How can a binder grip a surface that mixes greasy and charged side chains? This site on a RES domain-containing protein from Kutzneria spans strands, helices and loops, with methionines and aromatic rings lying among acidic and basic residues. Covering the nonpolar patches risks leaving polar groups without partners.

Target sequence: MRVRCVRAARVVDGVALEDSPWIRIGAEYVVISLMMDSNRRAMLQVVDEARPDPGWFDAEMFETTSTRIPPNWSARVRGTGVIEFAPARWLDDGFWERFYDDERVAVAVFREDLEVILSDSAFVDPHQGTGIEAPSG

The starting binder is a nanobody: QVQLQESGGGLVQAGGSLRLSCAASGNTFESLDIGWYRQAPGKEREFVAAIMPFGVTYYADSVKGRFTISRDNAKNTVYLQMNSLKPEDTAVYYCASFGDRYWGQGTQVTVSS

Here is the predicted structure of the unmutated complex.
């Protein structure tokens, strides 16, 4: 799932996000996970190839440029009414605690599932080859 | 680049409380998963608590029920409220964003028995 930033502020309450080096109007991003709260707000966790850190932004800042749902996503509903879409292994109990604690297996799982999303969203150009590595240049 | 600055450490007796602050100097603070980490002398740095959107929080088992992480987006600040402190909580405490774990000087917490 890919999105383009079309505004830098939330529409629902008029709170402007300041211009940020992290998110730019007109730029495309890959959605790696999503949260929704009580149907009033949705937040997208996004990355691009140039930025190492994921960030959370209001869905109202974007329009969809690729509607394909990542193949490894699952959904969970929390008792607080928060709905999550993310790679299934990221939704496992204790995953984020272990990941934040730099547990080797949790870090490897995060990187592996992220790579699945990035590879799925990139669309392999038929003229660049059929291998798992991009041609040089 | 978001710069994070820890403050609020000090000396406290066991059973006491402290509140740590993690202030951001960027304009994308709300967009970050912010975590607290700690390192005692001779030990590895360990996870303490993290906060995600919609008040979704995670805690290490050793602090669950005693520590509370919270966010004030108007002040670009994440707080760690530490209650029922134990000597084992003595460490330098660091805050960091998800994926960009740039470790500053941190803030010292010392819990005396």
């Amino acid at each position: 799932m890919r999105v383009r930033c079309v505004r830098a502020a939330r529409v629902v309450d008029g709170v402007a996000l300041e211009d940020s080096p992290w998110i730019r109007i007109g730029a495309e991003y890959v959605v790696i996970s999503l949260m929704m709260d009580s149907n009033r707000r949705a937040m997208l966790q996004v990355v691009d190839e140039a930025r190492p850190d994921p960030g959370w932004f209001d869905a109202e800042m974007f329009e969809t440029t690729s509607t394909r749902i990542p193949p490894n996503w699952s959904a969970r509903v929390r008792g607080t009414g928060v709905i999550e879409f993310a790679p299934a292994r990221w939704l496992d109990d204790g995953f984020w605690e272990r990941f934040y604690d730099d547990e080797r297996v949790a870090v490897a799982v995060f990187r592996e599932d992220l790579e699945v999303i990035l590879s799925d969203s990139a669309f392999v150009d038929p003229h660049q080859g059929t291998g798992i590595e991009a041609p040089s240049g | 680049q978001v710069q994070l600055q820890e403050s609020g450490g000090g000396l406290v007796q066991a059973g006491g409380s402290l509140r740590l602050s993690c202030a951001a100097s960027g304009n994308t603070f709300e967009s970050l998963d912010i975590g607290w980490y700690r390192q005692a002398p001779g030990k590895e740095r360990e996870f303490v608590a993290a906060i995600m959107p919609f008040g979704v929080t995670y805690y290490a088992d050793s602090v669950k029920g005693r520590f509370t992480i919270s966010r004030d987006n108007a002040k670009n600040t994440v707080y760690l409220q530490m209650n029922s402190l134990k000597p084992e909580d003595t460490a330098v405490y660091y805050c960091a964003s998800f994926g960009d774990r740039y470790w500053g000087q941190g803030t010292q917490v010392t819990v005396s028995s």

All structures and outcomes here come from computer modelling, so they are plausible estimates rather than measurements. Numbering runs sequentially along each chain, without an antibody scheme. Substitutions are always in the binder, whose recognition loops are CDR1, CDR2 and CDR3. Each mutant is built on and compared with the running best, initially the starting design.

## Mutant 1

What happens with Met52 to Gln in CDR2 and Arg101 to Asn in CDR3?

Prediction: Computed binding drops sharply, and no reliable complex emerges. Binder Met52 lies against target Met35, Trp96 and Tyr100, while binder Arg101 forms a salt bridge with target Asp102. A polar amide may suit that greasy patch poorly, and Asn cannot supply the charge. The starting design stays.

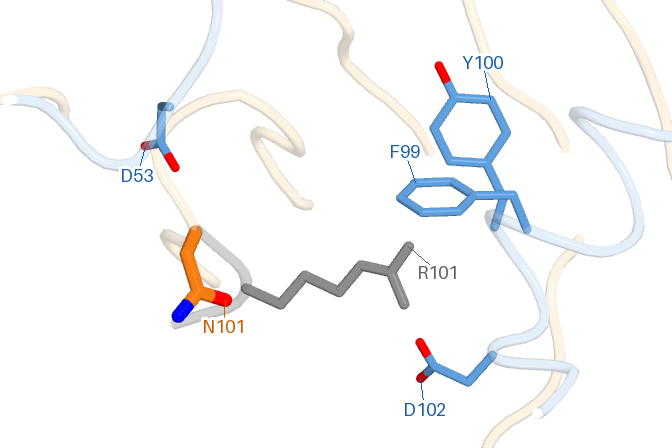
Arg101 to Asn, overlaid on the earlier pose near target Asp53 and Asp102, with the old side chain gray, the new one orange and target residues blue. These views use one predicted model apiece and draw its polar contacts as dashes; the text follows the consensus of the predictions, so the two can differ.

## Mutant 2

How does the binder fare with Asp33 to His in CDR1 and Tyr58 to Met in CDR2?

Prediction: The pair is predicted to impair binding and is dropped. His33 trades a hydrogen bond to target Trp56 for one to target Tyr100. Met58 still rests on target Trp96 and Glu97 but lacks the hydroxyl to bond with target Arg78. The added packing around target Tyr100 apparently fails to repay these losses.

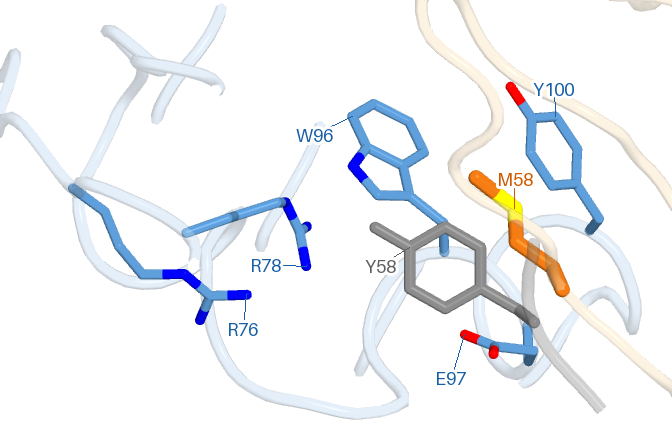
Tyr58 to Met beside target Arg78, Trp96, Glu97 and Tyr100.

## Mutant 3

What follows from Ser31 to Tyr in CDR1 and Ser97 to Phe in CDR3?

Prediction: Both are predicted to be tolerated, with no real gain, so neither is kept. Tyr31 gives up serine's hydrogen bonds to the target Trp56 backbone, keeps target Phe57 and reaches target Ala9 and Met43. New packing may offset lost bonding. Binder position 97 makes no lasting contact either way.

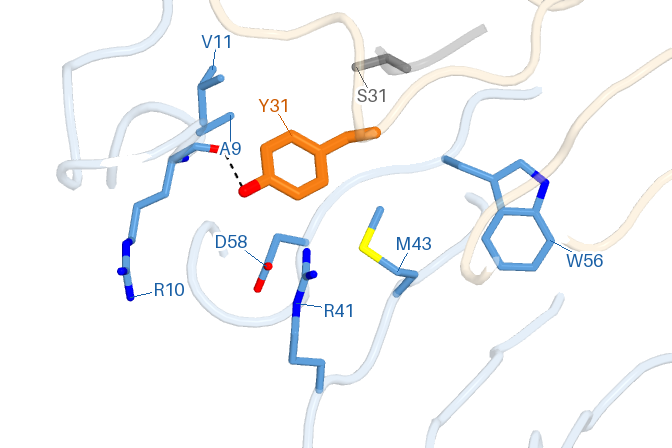
Ser31 to Tyr near target Ala9, Met43 and Trp56.

## Mutant 4

What is the effect of Thr28 to His in CDR1 with Phe54 to Trp in CDR2?

Prediction: They are predicted to destabilize the complex severely, leaving its geometry uncertain, and are discarded. Binder Thr28 touches target Ser20 and Trp22. Binder Phe54 nestles among target Met35, Met36, Asp37, Arg41, Ala42, Met43 and Val82. Tryptophan may be too large for this pocket, though His28 could share the blame.

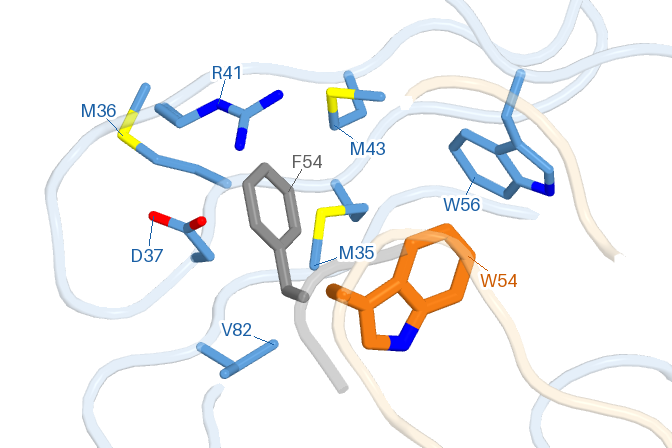
Phe54 to Trp among target Met35, Arg41, Met43 and Val82.

## Mutant 5

What about Phe54 to Asn in CDR2 with Gly99 to Asp in CDR3?

Prediction: Computed binding falls steeply, with no dependable pose, and the running best stands. Asn probably cannot fill the methionine-lined pocket as phenylalanine does. Binder Gly99 grazes target Asp53, so an aspartate there may also bring like charges together.

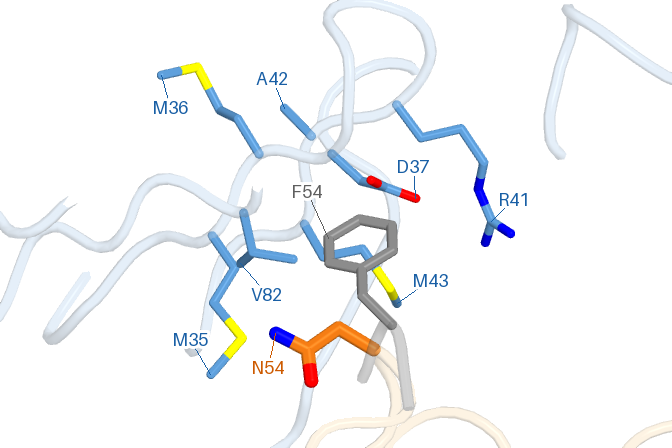
Phe54 to Asn, overlaid on the earlier pose among target Met35, Met43 and Val82.

## Mutant 6

What comes of Leu32 to Phe in CDR1 and Phe98 to Tyr in CDR3?

Prediction: Computed binding goes up, and this becomes the running best. Leu32 has no stable contact, whereas Phe32 meets target Arg10, Met43 and Trp56 and forms a backbone-to-backbone hydrogen bond with that tryptophan. Tyr98 keeps target Phe99 and exchanges target Pro54 and Phe110 for Tyr100. The binder shifts, and its Glu30 gains a hydrogen bond to target Ser20. Better engagement of the target's Trp56 strand plausibly helps, but neither substitution is tested alone.

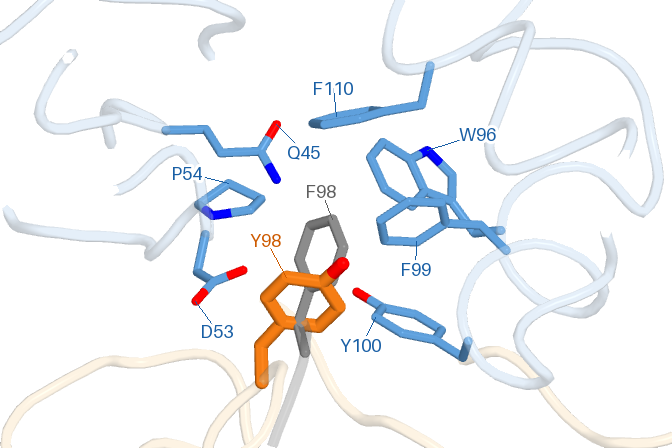
Phe98 to Tyr near target Pro54, Phe99, Tyr100 and Phe110.

## Mutant 7

How do Asn27 to Arg and Asp33 to Ile, both in CDR1, affect the complex?

Prediction: They are predicted to destabilize it and are not retained. Arg27 only brushes target Glu18 and Asp19. Ile33 lies against target Trp56 and Tyr100, but its side chain cannot replace aspartate's hydrogen bond to the Trp56 backbone. The pose moves, and binder Glu30 leaves target Ser20. As in mutant 2, extra packing seems a poor trade for that polar link.

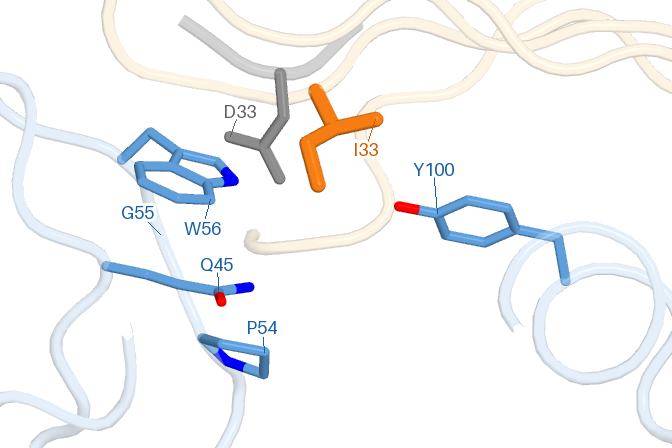
Asp33 to Ile beside target Trp56 and Tyr100.

## Mutant 8

What results from Phe32 to Ile in CDR1 and Pro53 to Gly in CDR2?

Prediction: The pair is predicted to be very damaging, yields no trustworthy pose and is dropped. Both original residues press on target Met43 and Trp56, and the proline also touches target Met35. Shrinking both probably uncovers this patch, while glycine may loosen the loop.

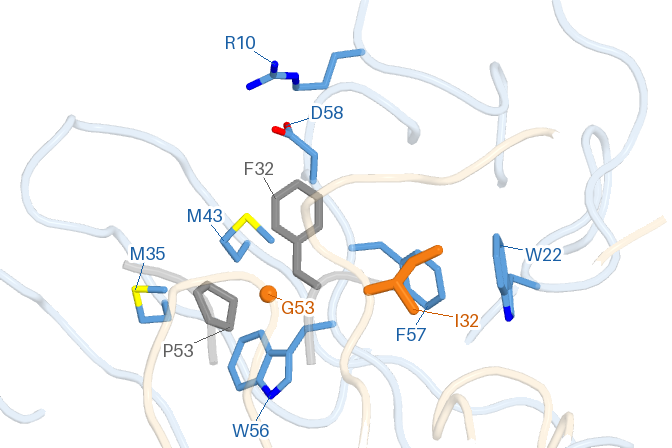
Phe32 to Ile and Pro53 to Gly near target Met35, Met43 and Trp56.

## Mutant 9

Where do Pro53 to Arg and Tyr59 to His, both in CDR2, lead?

Prediction: Computed binding goes far down, with no settled pose, so the running best remains. Binder Tyr59 only skims target Glu97. The likelier cause is a long, charged arginine replacing the compact proline against target Met35, Met43 and Trp56.

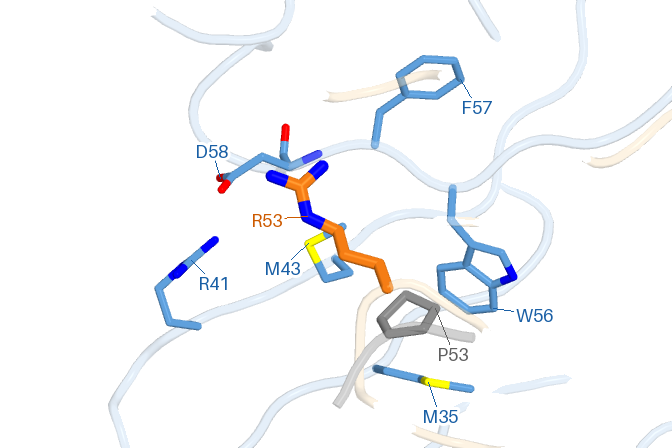
Pro53 to Arg, overlaid on the earlier pose near target Met35, Met43 and Trp56.

## Mutant 10

What happens with Pro53 to Tyr in CDR2 and Tyr102 to Trp in CDR3?

Prediction: These are predicted to impair binding severely and are discarded. No credible pose is found. Binder Tyr102 has only glancing contact with target Pro21 and Trp22, so suspicion again falls on position 53, where an aromatic ring may match neither proline's size nor its backbone constraint.

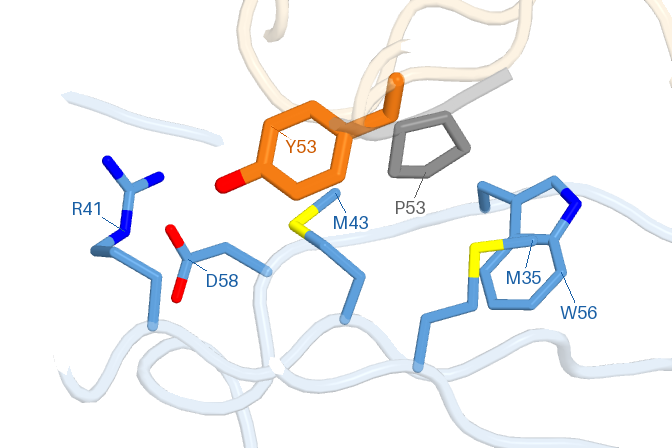
Pro53 to Tyr, overlaid on the earlier pose near target Met35, Met43 and Trp56.

## Mutant 11

What is the effect of Tyr98 to Leu and Asp100 to Ala, both in CDR3?

Prediction: The pair is predicted to be advantageous and becomes the running best. Leu98 keeps target Tyr100 but releases target Phe99, and Ala100 loses aspartate's faint contact with target Arg51. Binder framework residue Tyr37 now packs against target Tyr100, while binder Pro53 leaves target Met35. The smaller leucine may let the framework settle closer, though the substitutions' separate effects are unknown.

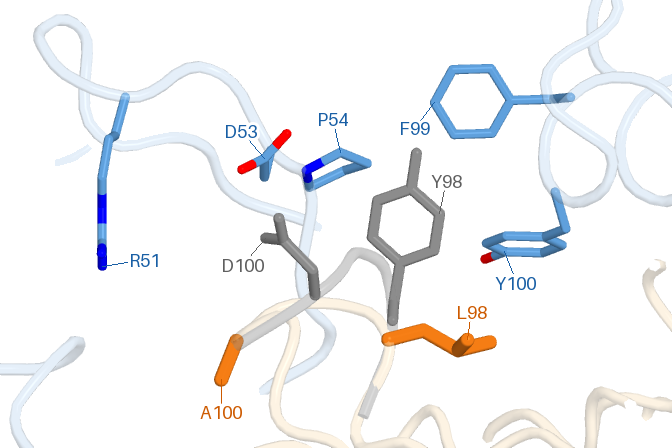
Tyr98 to Leu and Asp100 to Ala near target Arg51, Phe99 and Tyr100.

## Mutant 12

How does the binder fare with Phe32 to Leu in CDR1 and Tyr58 to Thr in CDR2?

Prediction: Computed binding plunges, no convincing pose remains, and both are dropped. Phe32 covers target Met43 and Trp56, while Tyr58 bonds to target Arg78 and rests on target Trp96 and Glu97. The starting design docks with Leu32, so the short threonine, probably unable to bridge those partners, may account for much of the loss.

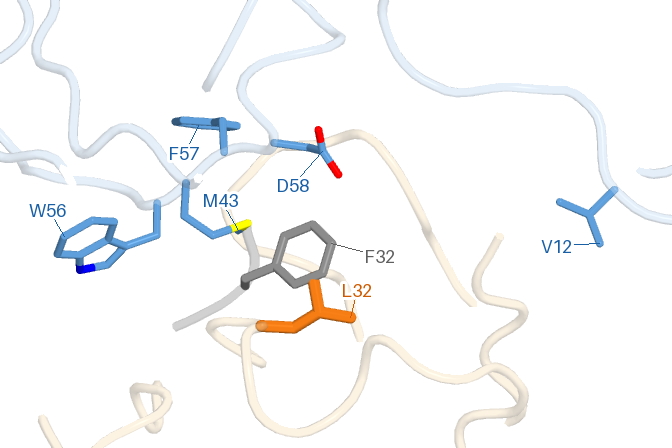
Phe32 to Leu near target Met43, Trp56 and Phe57.

## Mutant 13

What follows from Asn27 to Lys in CDR1 and Gly99 to Ser in CDR3?

Prediction: Computed binding goes down, and the running best is unchanged. Position 27 moves from grazing target Val15 to lying against target Asp19. Ser99 adds a hydrogen bond to the backbone of target Pro54, which glycine only skims. However, binder Asp33 loses its bond to the target Trp56 backbone and binder Ser31 leaves target Phe57, which may outweigh the gains.

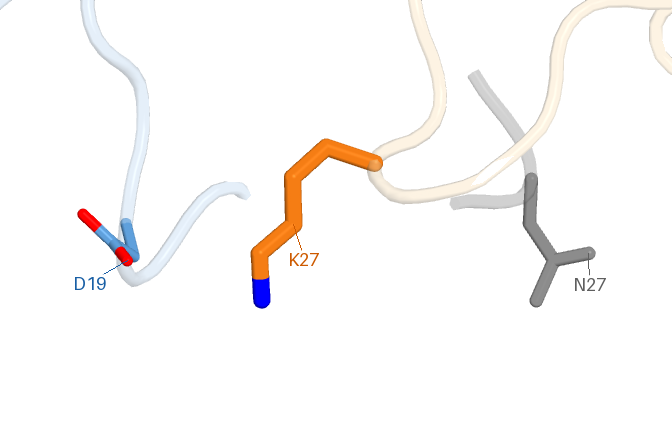
Asn27 to Lys beside target Asp19, with the old binder overlaid on the new pose.

## Mutant 14

What comes of Glu30 to Val in CDR1 and Pro53 to Ala in CDR2?

Prediction: They are predicted to be strongly damaging and are not kept. Val30 loses glutamate's hydrogen bond to target Ser20 and its packing against target Pro21. Ala53 scarcely reaches target Met43 and Trp56. The binder shifts and its Phe32 loses both those partners, suggesting that these contacts support one another.

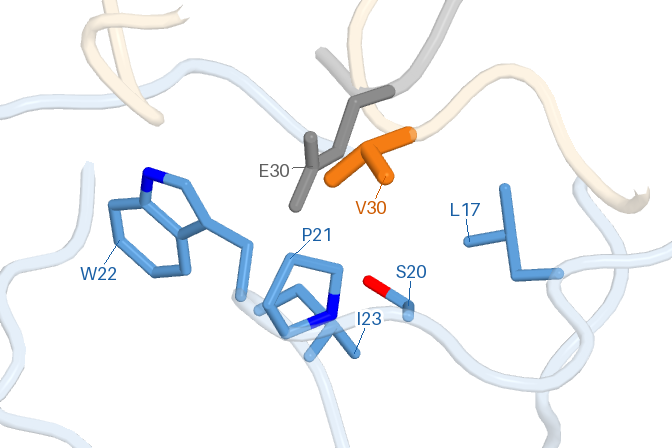
Glu30 to Val near target Leu17, Ser20 and Pro21.

## Mutant 15

What about Phe32 to Thr and Asp33 to Gly, both in CDR1?

Prediction: The pair is predicted to destabilize the complex greatly and is dropped. Both original residues pack against and hydrogen-bond to target Trp56, whereas Thr32 just brushes it and Gly33 makes no lasting contact. The pose shifts, and binder Phe54 loses target Met36 and Arg41. Releasing the strand apparently disturbs the neighboring pocket too.

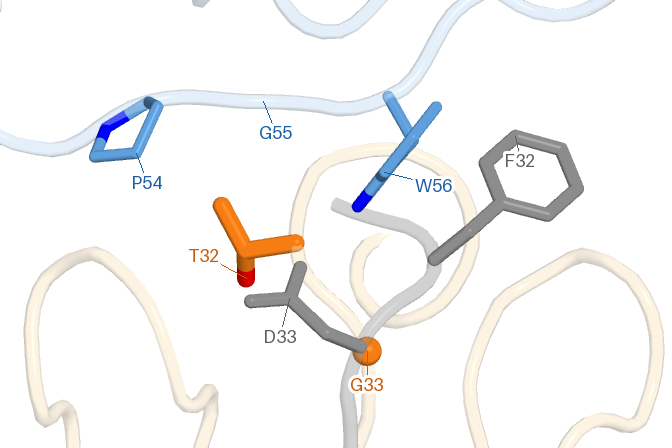
Phe32 to Thr and Asp33 to Gly near target Trp56, with the old binder overlaid on the new pose.

## What the target wants

Mutant 11 is the overall best, carrying Leu32 to Phe, Phe98 to Leu and Asp100 to Ala. Its interface is modelled confidently, and its predicted binding is far better than the starting design's.

Final sequence: QVQLQESGGGLVQAGGSLRLSCAASGNTFESFDIGWYRQAPGKEREFVAAIMPFGVTYYADSVKGRFTISRDNAKNTVYLQMNSLKPEDTAVYYCASLGARYWGQGTQVTVSS

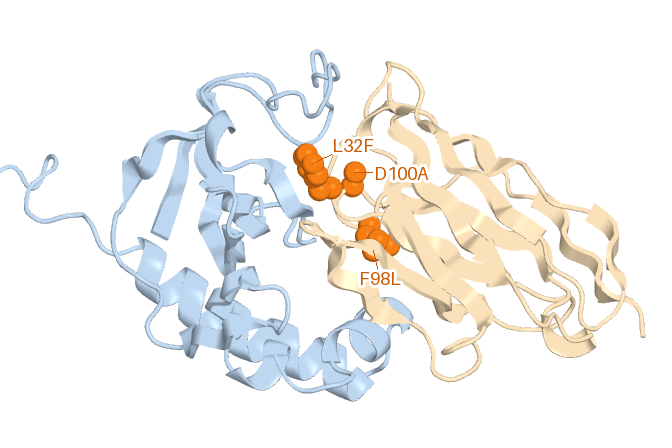
The final complex, with the target pale blue, the binder pale orange and side chains that differ from the start as orange spheres.

Because substitutions come in pairs, individual preferences are inferences. The predictions favor binder Phe32 and a compact Pro53 over target Met43 and Trp56, with Phe54 filling the pocket beside target Met35. Around target Tyr100, they favor nonpolar and aromatic packing from binder Tyr37, Phe47, Met52 and Leu98.

They also favor well-placed polar partners: binder Asp33 for the target Trp56 backbone, Tyr58 for target Arg78, Glu30 for target Ser20, and Arg101, which ends up salt-bridged to target Asp53. They argue against replacing binder Pro53, resizing Phe54, or sacrificing the hydrogen bonds of Asp33 and Tyr58 for extra packing.